The target is an iron-sulfur cluster repair di-iron protein from Bacteroidota.

Target sequence: MRLVAKKINELVTENYVYAAVLHYFGIEFYNYSNDTLAQVCKARNLNVEKVVSSLEAIHHQPKELPLNTYPADLVIEYLRHAHYVFINEKLPYMASLIENLDPQKIGNAHTIRDLQLLFPLFTEDFIHHIHEEEDTFFRYVMLLMGASQGHYNASKLHYEMEKNQVHLLAIEHDTHDDEMKGIRDITNNYYLDQNAHLHLRVLFMELQALEKDLQVHAKIENQILFPKALQLELKVKQMLKKRHHYN

Starting nanobody, numbered sequentially along the chain: QVQLVESGGGVVQAGGSLRLSCAASGSPFRIRVSAWYRQAPGNVRRLVAAITHRIGATNYEDSVRGRFTISRDNAENTVSLQMNSLKPEDTAIYYCNVLAYNFDTGEWETSWGQGTQVTVSS

The predicted pose of the binder on its target:
């Protein structure tokens, strides 16, 4: 059966990732019980071919980048883009899924209410952490890169290196932690019984996907960026010692 | 492991106030989120209030909003719940819950206290 002829709930049952694509077109799957994709697109004046193309595109595997071979500034740009996607796309979508659950219709009413109270706090804390990281750690790494290329005042560089030390920044940011532990505990490790409502099933699958994305992000920070930053910091310190010796 | 000890419960007349405290101790740790839950007789445990330790953001269950205030002291590793304008419906066992990073294991841990009774008489 072609995608346009399938009901919205059938599409989302087949692949939960379709729920996210539909959301970005303004289609909230839980609002449609018997409507086909064609009917919803017609009623909303959406180009059905664009919607179908986007649904089919989820099967295309993105290119993996060998980030460990890239200079620190390109790793940072990759991480900044991931931060943008988390803040502007993934977290708002998750909030929408959680806020629009009806605890009275779905089992696990207490879990749902707890999620509705706690998820905004985790979101706010995560966004704050992202901004701190960009404003402190990423800025310091970029300073070190410029200095390694000869592009900084020695007195200012000394001050910033005394103020910011890579190993202390790493400890402060908890970049190796499991940020979703509290959510995983509230959901009993994303447990679903065989009769779970589709909305809850999509939510728990999306929470697990978010957790995997955050773990990959943390690994890039811990295993790629921090080691590159330590190497840069050492290089700059050695460069400054050489200049002091000859001048 | 992080160990949690609640205190401050007791019996109070309706309209009165109580301050609950939860002290965290044990291996070196850092708390990310603290919460107070309560369990009334015959009911399940329900979230009352939560606070993030880094930025101090809070959220409250609707029935306590404006009456209860959650706060934290990162230096003392404590979380507190100031309960004002208490009602008989607030009678419950109150439990502290903490999400903390354990520096010895390198893992995030969720811990529960043993509970402290709050009884509000009319």
């Amino acid at each position: 059966m072609r995608l346009v002829a399938k009901k919205i709930n059938e599409l989302v049952t087949e692949n939960y990732v379709y729920a996210a694509v539909l959301h970005y077109f303004g289609i909230e799957f839980y609002n449609y019980s018997n409507d086909t994709l064609a009917q919803v697109c017609k009623a909303r004046n959406l180009n059905v071919e664009k919607v179908v193309s986007s649904l089919e595109a989820i099967h295309h595997q993105p290119k993996e980048l060998p980030l460990n071979t890239y200079p620190a500034d390109l790793v940072i740009e990759y991480l900044r883009h991931a931060h943008y996607v988390f803040i502007n796309e993934k977290l708002p979508y998750m909030a929408s899924l959680i806020e629009n659950l009806d605890p009275q219709k779905i089992g696990n009413a207490h879990t749902i209410r707890d999620l509705q109270l706690l998820f905004p706090l985790f979101t706010e804390d995560f966004i704050h952490h992202i901004h701190e990281e960009e404003d402190t750690f990423f800025r310091y790494v970029m300073l070190l890169m410029g200095a390694s290329q000869g592009h900084y005042n020695a007195s200012k560089l000394h001050y910033e290196m005394e103020k910011n030390q890579v190993h202390l920044l790493a400890i402060e940011h908890d970049t190796h932690d499991d940020e979703m532990k509290g959510i995983r505990d509230i959901t009993n490790n994303y447990y679903l019984d065989q009769n779970a409502h589709l909305h809850l099933r999509v939510l728990f699958m999306e929470l697990q996907a978010l957790e995997k994305d955050l773990q990959v992000h943390a690994k890039i920070e811990n295993q790629i960026l921090f080691p590159k930053a330590l190497q840069l910091e050492l290089k700059v310190k050695q460069m400054l010692k050489k200049r002091h010796h000859y001048n | 492991q992080v160990q949690l000890v609640e205190s401050g419960g007791g019996v109070v007349q309706a309209g009165g106030s109580l301050r609950l405290s939860c002290a965290a101790s044990g291996s070196p740790f850092r708390i990310r989120v603290s919460a107070w839950y309560r369990q009334a007789p015959g009911n399940v445990r329900r979230l009352v209030a939560a606070i993030t330790h880094r930025i101090g953001a809070t959220n409250y269950e609707d029935s306590v909003r404006g009456r209860f205030t959650i706060s934290r002291d990162n230096a003392e590793n404590t979380v507190s719940l100031q309960m004002n304008s208490l009602k008989p419906e607030d009678t419950a066992i109150y439990y502290c819950n903490v999400l903390a990073y354990n520096f010895d294991t390198g893992e995030w841990e969720t811990s529960w206290g043993q509970g402290t009774q709050v009884t509000v008489s009319s």

All structures and binding effects described here are computed predictions, not laboratory measurements.

## Mutant 1

With R32E in CDR1 and T110K in CDR3, the modelled interface deteriorates. R32 forms salt bridges with the target's D125 and E179, whereas glutamate puts a negative charge beside D125, probably repelling it. K110 still touches target D185 but loses threonine's hydrogen bond. The starting sequence remains the working design.

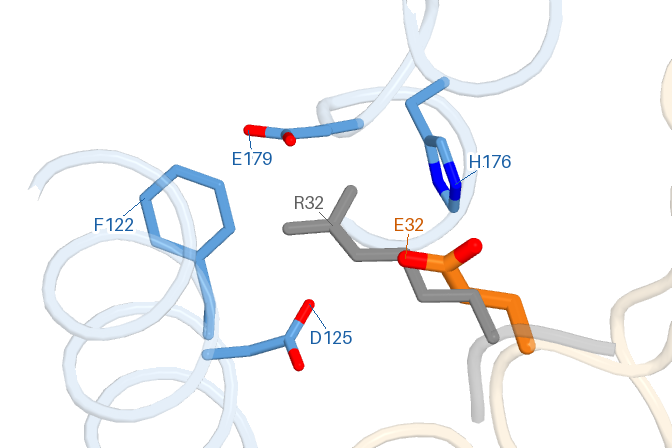
R32E near target D125 and E179, with the old side chain gray, the new one orange and target residues blue. Dashes in these pictures mark polar contacts in a single prediction; only those that persist from model to model count as bonds in the text.

## Mutant 2

N59Y in CDR2 and W108R in CDR3 have a strongly negative predicted effect. No reliable binding pose emerges, so only the old contacts offer clues. N59 hydrogen-bonds to the target's L117 backbone, and W108 rests against target D178 and K181. Tyrosine might be too bulky, or arginine a poor substitute for the flat ring.

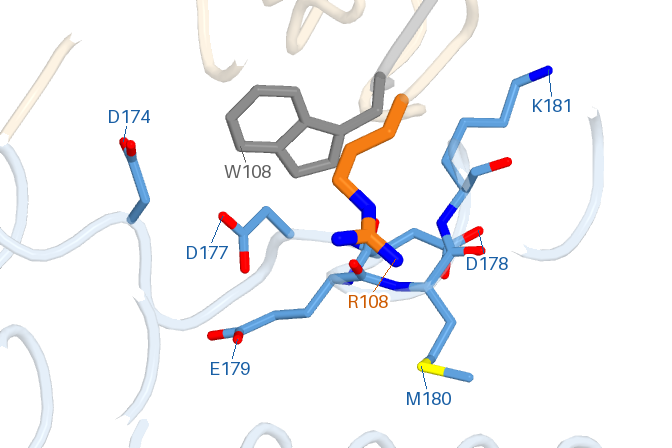
W108R overlaid on the earlier design's pose, near target D178 and K181.

## Mutant 3

The pair T58I and Y101R scores above the working design. In CDR2, residue 58 only grazes target L121 before and after. In CDR3, Y101 has no stable contact, but arginine hydrogen-bonds to the target's H173 backbone, next to an acidic stretch that should welcome its charge. That looks the likelier source of the gain, although the mutations are not tested separately. Both are carried forward.

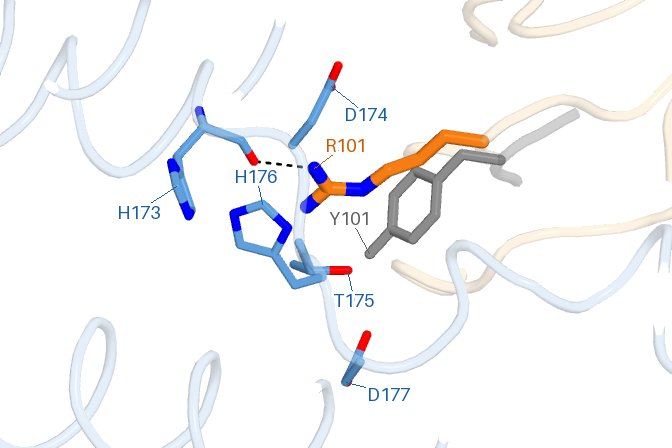
Y101R beside target residues H173 to D177.

## Mutant 4

Combining R32L, I55T, L99P and R101M makes the modelled interface deteriorate sharply, leaving no trustworthy pose. The binder gives up R32's salt bridges and R101's hydrogen bond together. CDR2's I55, which lies against target E124 and H128, shrinks, and proline may distort CDR3 where L99 meets target K181. Any of these could contribute.

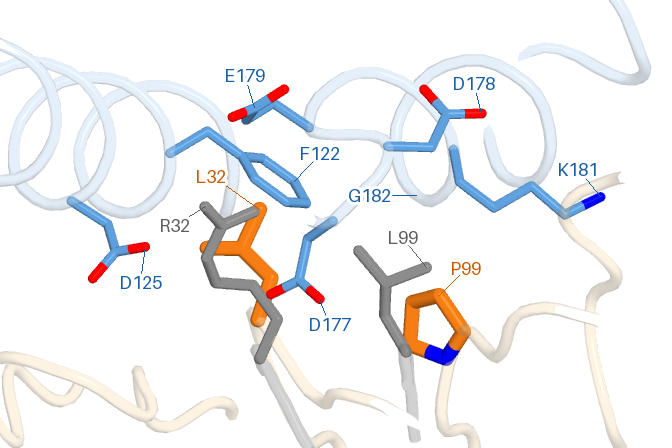
R32L and L99P, with target D125, E179 and K181 among the residues drawn.

## Mutant 5

A50L, T52F, R54N and E109W together score far below the working design, and the model cannot place the nanobody convincingly. In CDR2, R54 has salt bridges to target D125, E132 and D174 that neutral asparagine cannot make. Larger side chains at 50 and 52 may also crowd target L121. CDR3's E109 only brushes target K181.

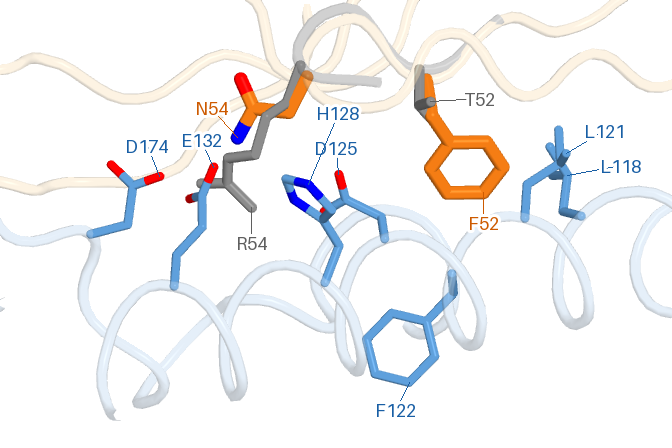
R54N and T52F overlaid on the earlier design's pose, near target L121, D125, E132 and D174.

## Mutant 6

For R101F with E109D, the predicted effect is negative. Phenylalanine leans on target T175 but cannot supply arginine's hydrogen bond, and the binder's R30 loses a salt bridge to target D174. D109 drops an already marginal contact. Like the original tyrosine, this aromatic ring seems less suited to position 101 than arginine.

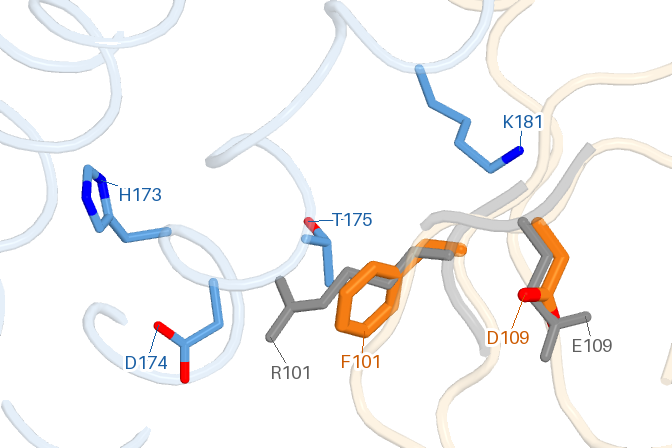
R101F and E109D with target H173, D174, T175 and K181.

## Mutant 7

The modelled interface improves with R32K, V33Y, A57S and F103L. K32 keeps the salt bridge to target D125 and still touches E179, though without that second bridge. In CDR1, Y33 reaches target G182, where the absence of a side chain plausibly leaves room for a ring; valine made no stable contact. In CDR2, serine's hydroxyl turns a glancing contact with target E124 into a hydrogen bond. Residue 103 has no lasting contact either way.

Nearby, the binder's R30 and R54 lose salt bridges to target D174, while R101 gains a hydrogen bond to its backbone and R30 one to target T175. The credit cannot be divided, and all four mutations join the working design.

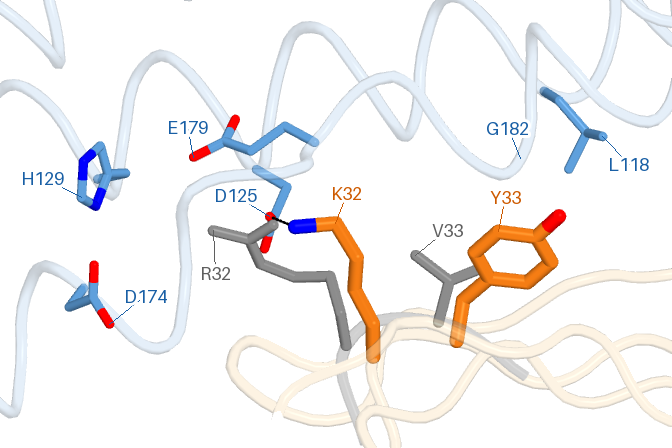
R32K and V33Y, with target D125, E179 and G182 among the residues drawn.

## Mutant 8

T52S, I55V, L99F and T110R have a large negative predicted effect. S52 stays at the margin, but the shorter V55 loses touch with target E124. F99 adds contact with target G182, and R110 meets target D185 without threonine's hydrogen bond. Framework residue L47 also loses its backbone hydrogen bond to target D114, suggesting that the whole fit shifts.

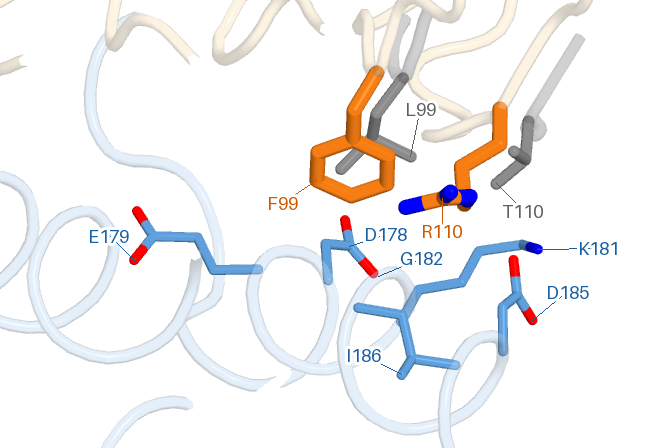
L99F and T110R near target K181, G182 and D185.

## Mutant 9

With K32E, I51V, S57N and L99M, the design scores far below the working one and has no dependable pose. Glutamate again replaces a positive partner of target D125, making repulsion a reasonable suspect. However, the serine that bonds to target E124 also goes, and the milder swaps near target L121 and K181 cannot be cleared.

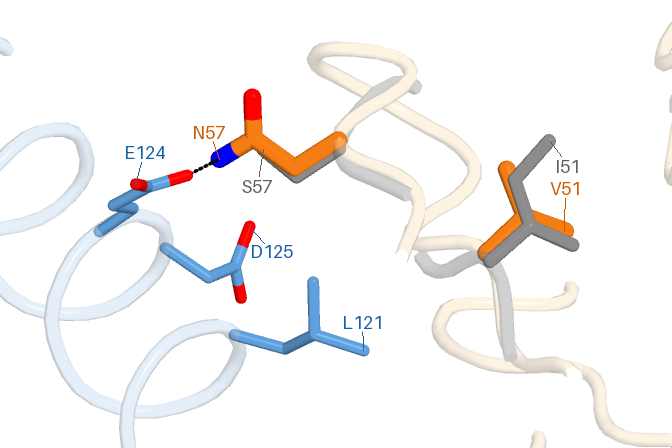
S57N and I51V with target L121, E124 and D125.

## Mutant 10

Under K32R and S57R, the modelled interface deteriorates. R32 regains its salt bridge to target E179, and R57 trades serine's hydrogen bond for a salt bridge to target E124. These contacts look favorable and do not explain the result. More positive charge is no guarantee, even on an acidic surface.

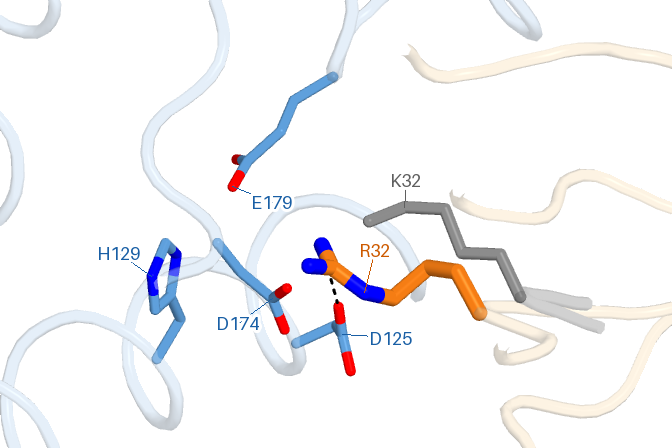
K32R with target D125, H129, D174 and E179.

## Mutant 11

The predicted effect of R30Y plus R101G is negative. Tyrosine still touches target T175 but lacks R30's hydrogen bond. In the working design, R101 forms salt bridges with target D174 and D177, bonds to the D174 backbone and lies against T175. Glycine keeps none of this, which is probably the greater loss.

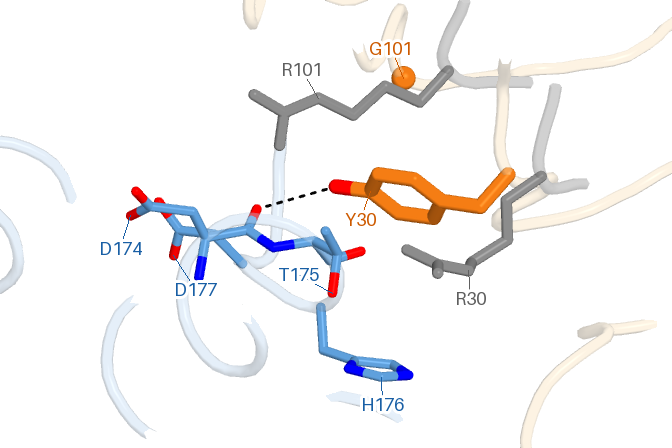
R30Y and R101G beside target residues D174 to D177.

## Mutant 12

A50W, I51F, I55K and W108H cause a severe deterioration of the modelled interface, with no credible pose. A50 and I51 only skim the target around L121, so large rings may crowd that surface or disturb the nanobody's own fold. The mutant also replaces isoleucine against target E124 and H128, and shrinks the ring against target D178 and K181.

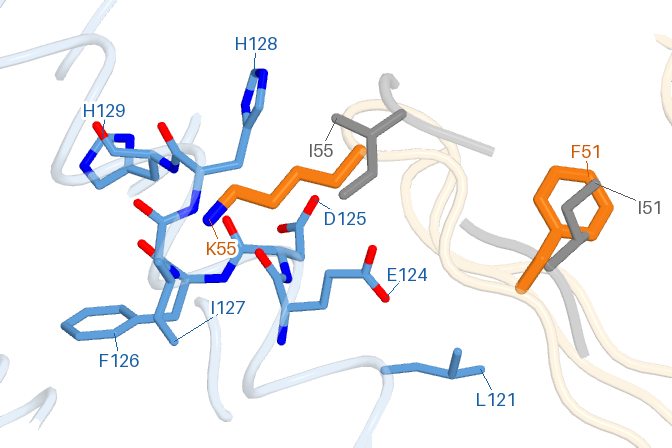
I55K and I51F overlaid on the earlier design's pose, near target L121, E124 and H128.

## Mutant 13

R30L, K32H, R54V and W108N score far below the working design. L30 loses hold of target T175, H32 replaces the salt bridge to target D125 with a hydrogen bond, and V54 touches target H128 instead of bonding to H176. N108 bonds to the target's D178 backbone but leaves K181. Removing three positive charges from the face that meets so many carboxylates is probably costly.

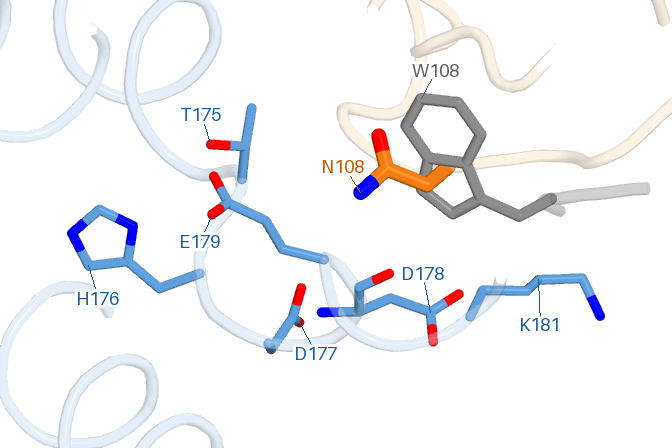
W108N with target D178, K181 and their neighbors.

## Mutant 14

I55M, S57A, I58L and L99I carry a negative predicted effect. M55 touches target H128 but no longer E124, and A57 has no hydroxyl to bond with E124. Positions 58 and 99 keep similar contacts, while the binder's R30 and R101 each lose a hydrogen bond. Even conservative swaps appear able to loosen the polar network.

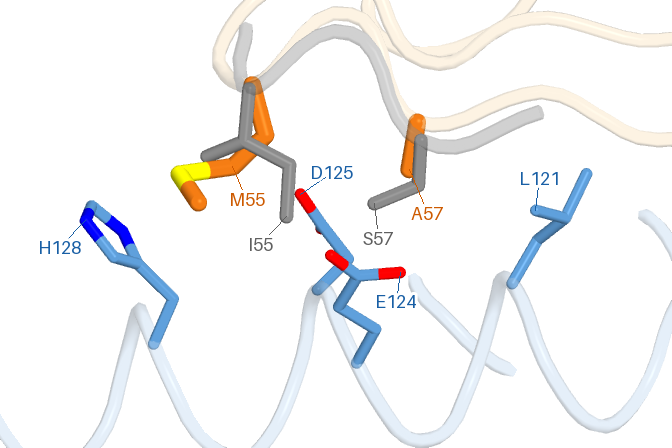
I55M and S57A with target L121, E124, D125 and H128.

## What the predictions favor

The best design is mutant 7, carrying R32K, V33Y, A57S, T58I, Y101R and F103L. It scores far above the start and has a confidently predicted interface.

Its sequence: QVQLVESGGGVVQAGGSLRLSCAASGSPFRIKYSAWYRQAPGNVRRLVAAITHRIGSINYEDSVRGRFTISRDNAENTVSLQMNSLKPEDTAIYYCNVLARNLDTGEWETSWGQGTQVTVSS

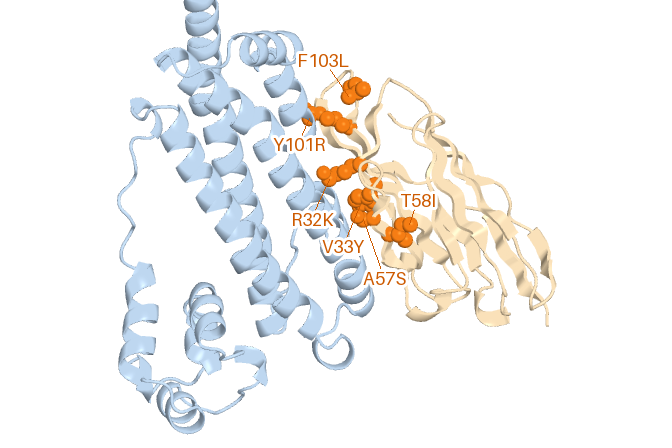
The final complex, with the target pale blue, the binder pale orange and side chains that differ from the start as orange spheres.

The predictions favor well-placed positive side chains against this largely acidic site: lysine or arginine at binder position 32 for target D125, and arginine at 101 for target D174 and D177. Arginines at 30 and 54 add hydrogen bonds to target T175 and H176. Small polar residues suit the close contacts, with binder S57, N59 and T110 bonding to target E124, the L117 backbone and D185, respectively.

Nonpolar and aromatic side chains complete the fit. The binder's L47 covers target L117 and L118, I55 meets E124 and H128, Y33 covers G182, and L99 and W108 lie against K181.

Most mutations come in groups, so individual preferences remain inferences. The modelled results argue against an acid at 32, removing the arginines, adding bulk at 50 to 52, replacing I55 or W108, and exchanging the hydroxyls at 57 and 110 for long basic side chains.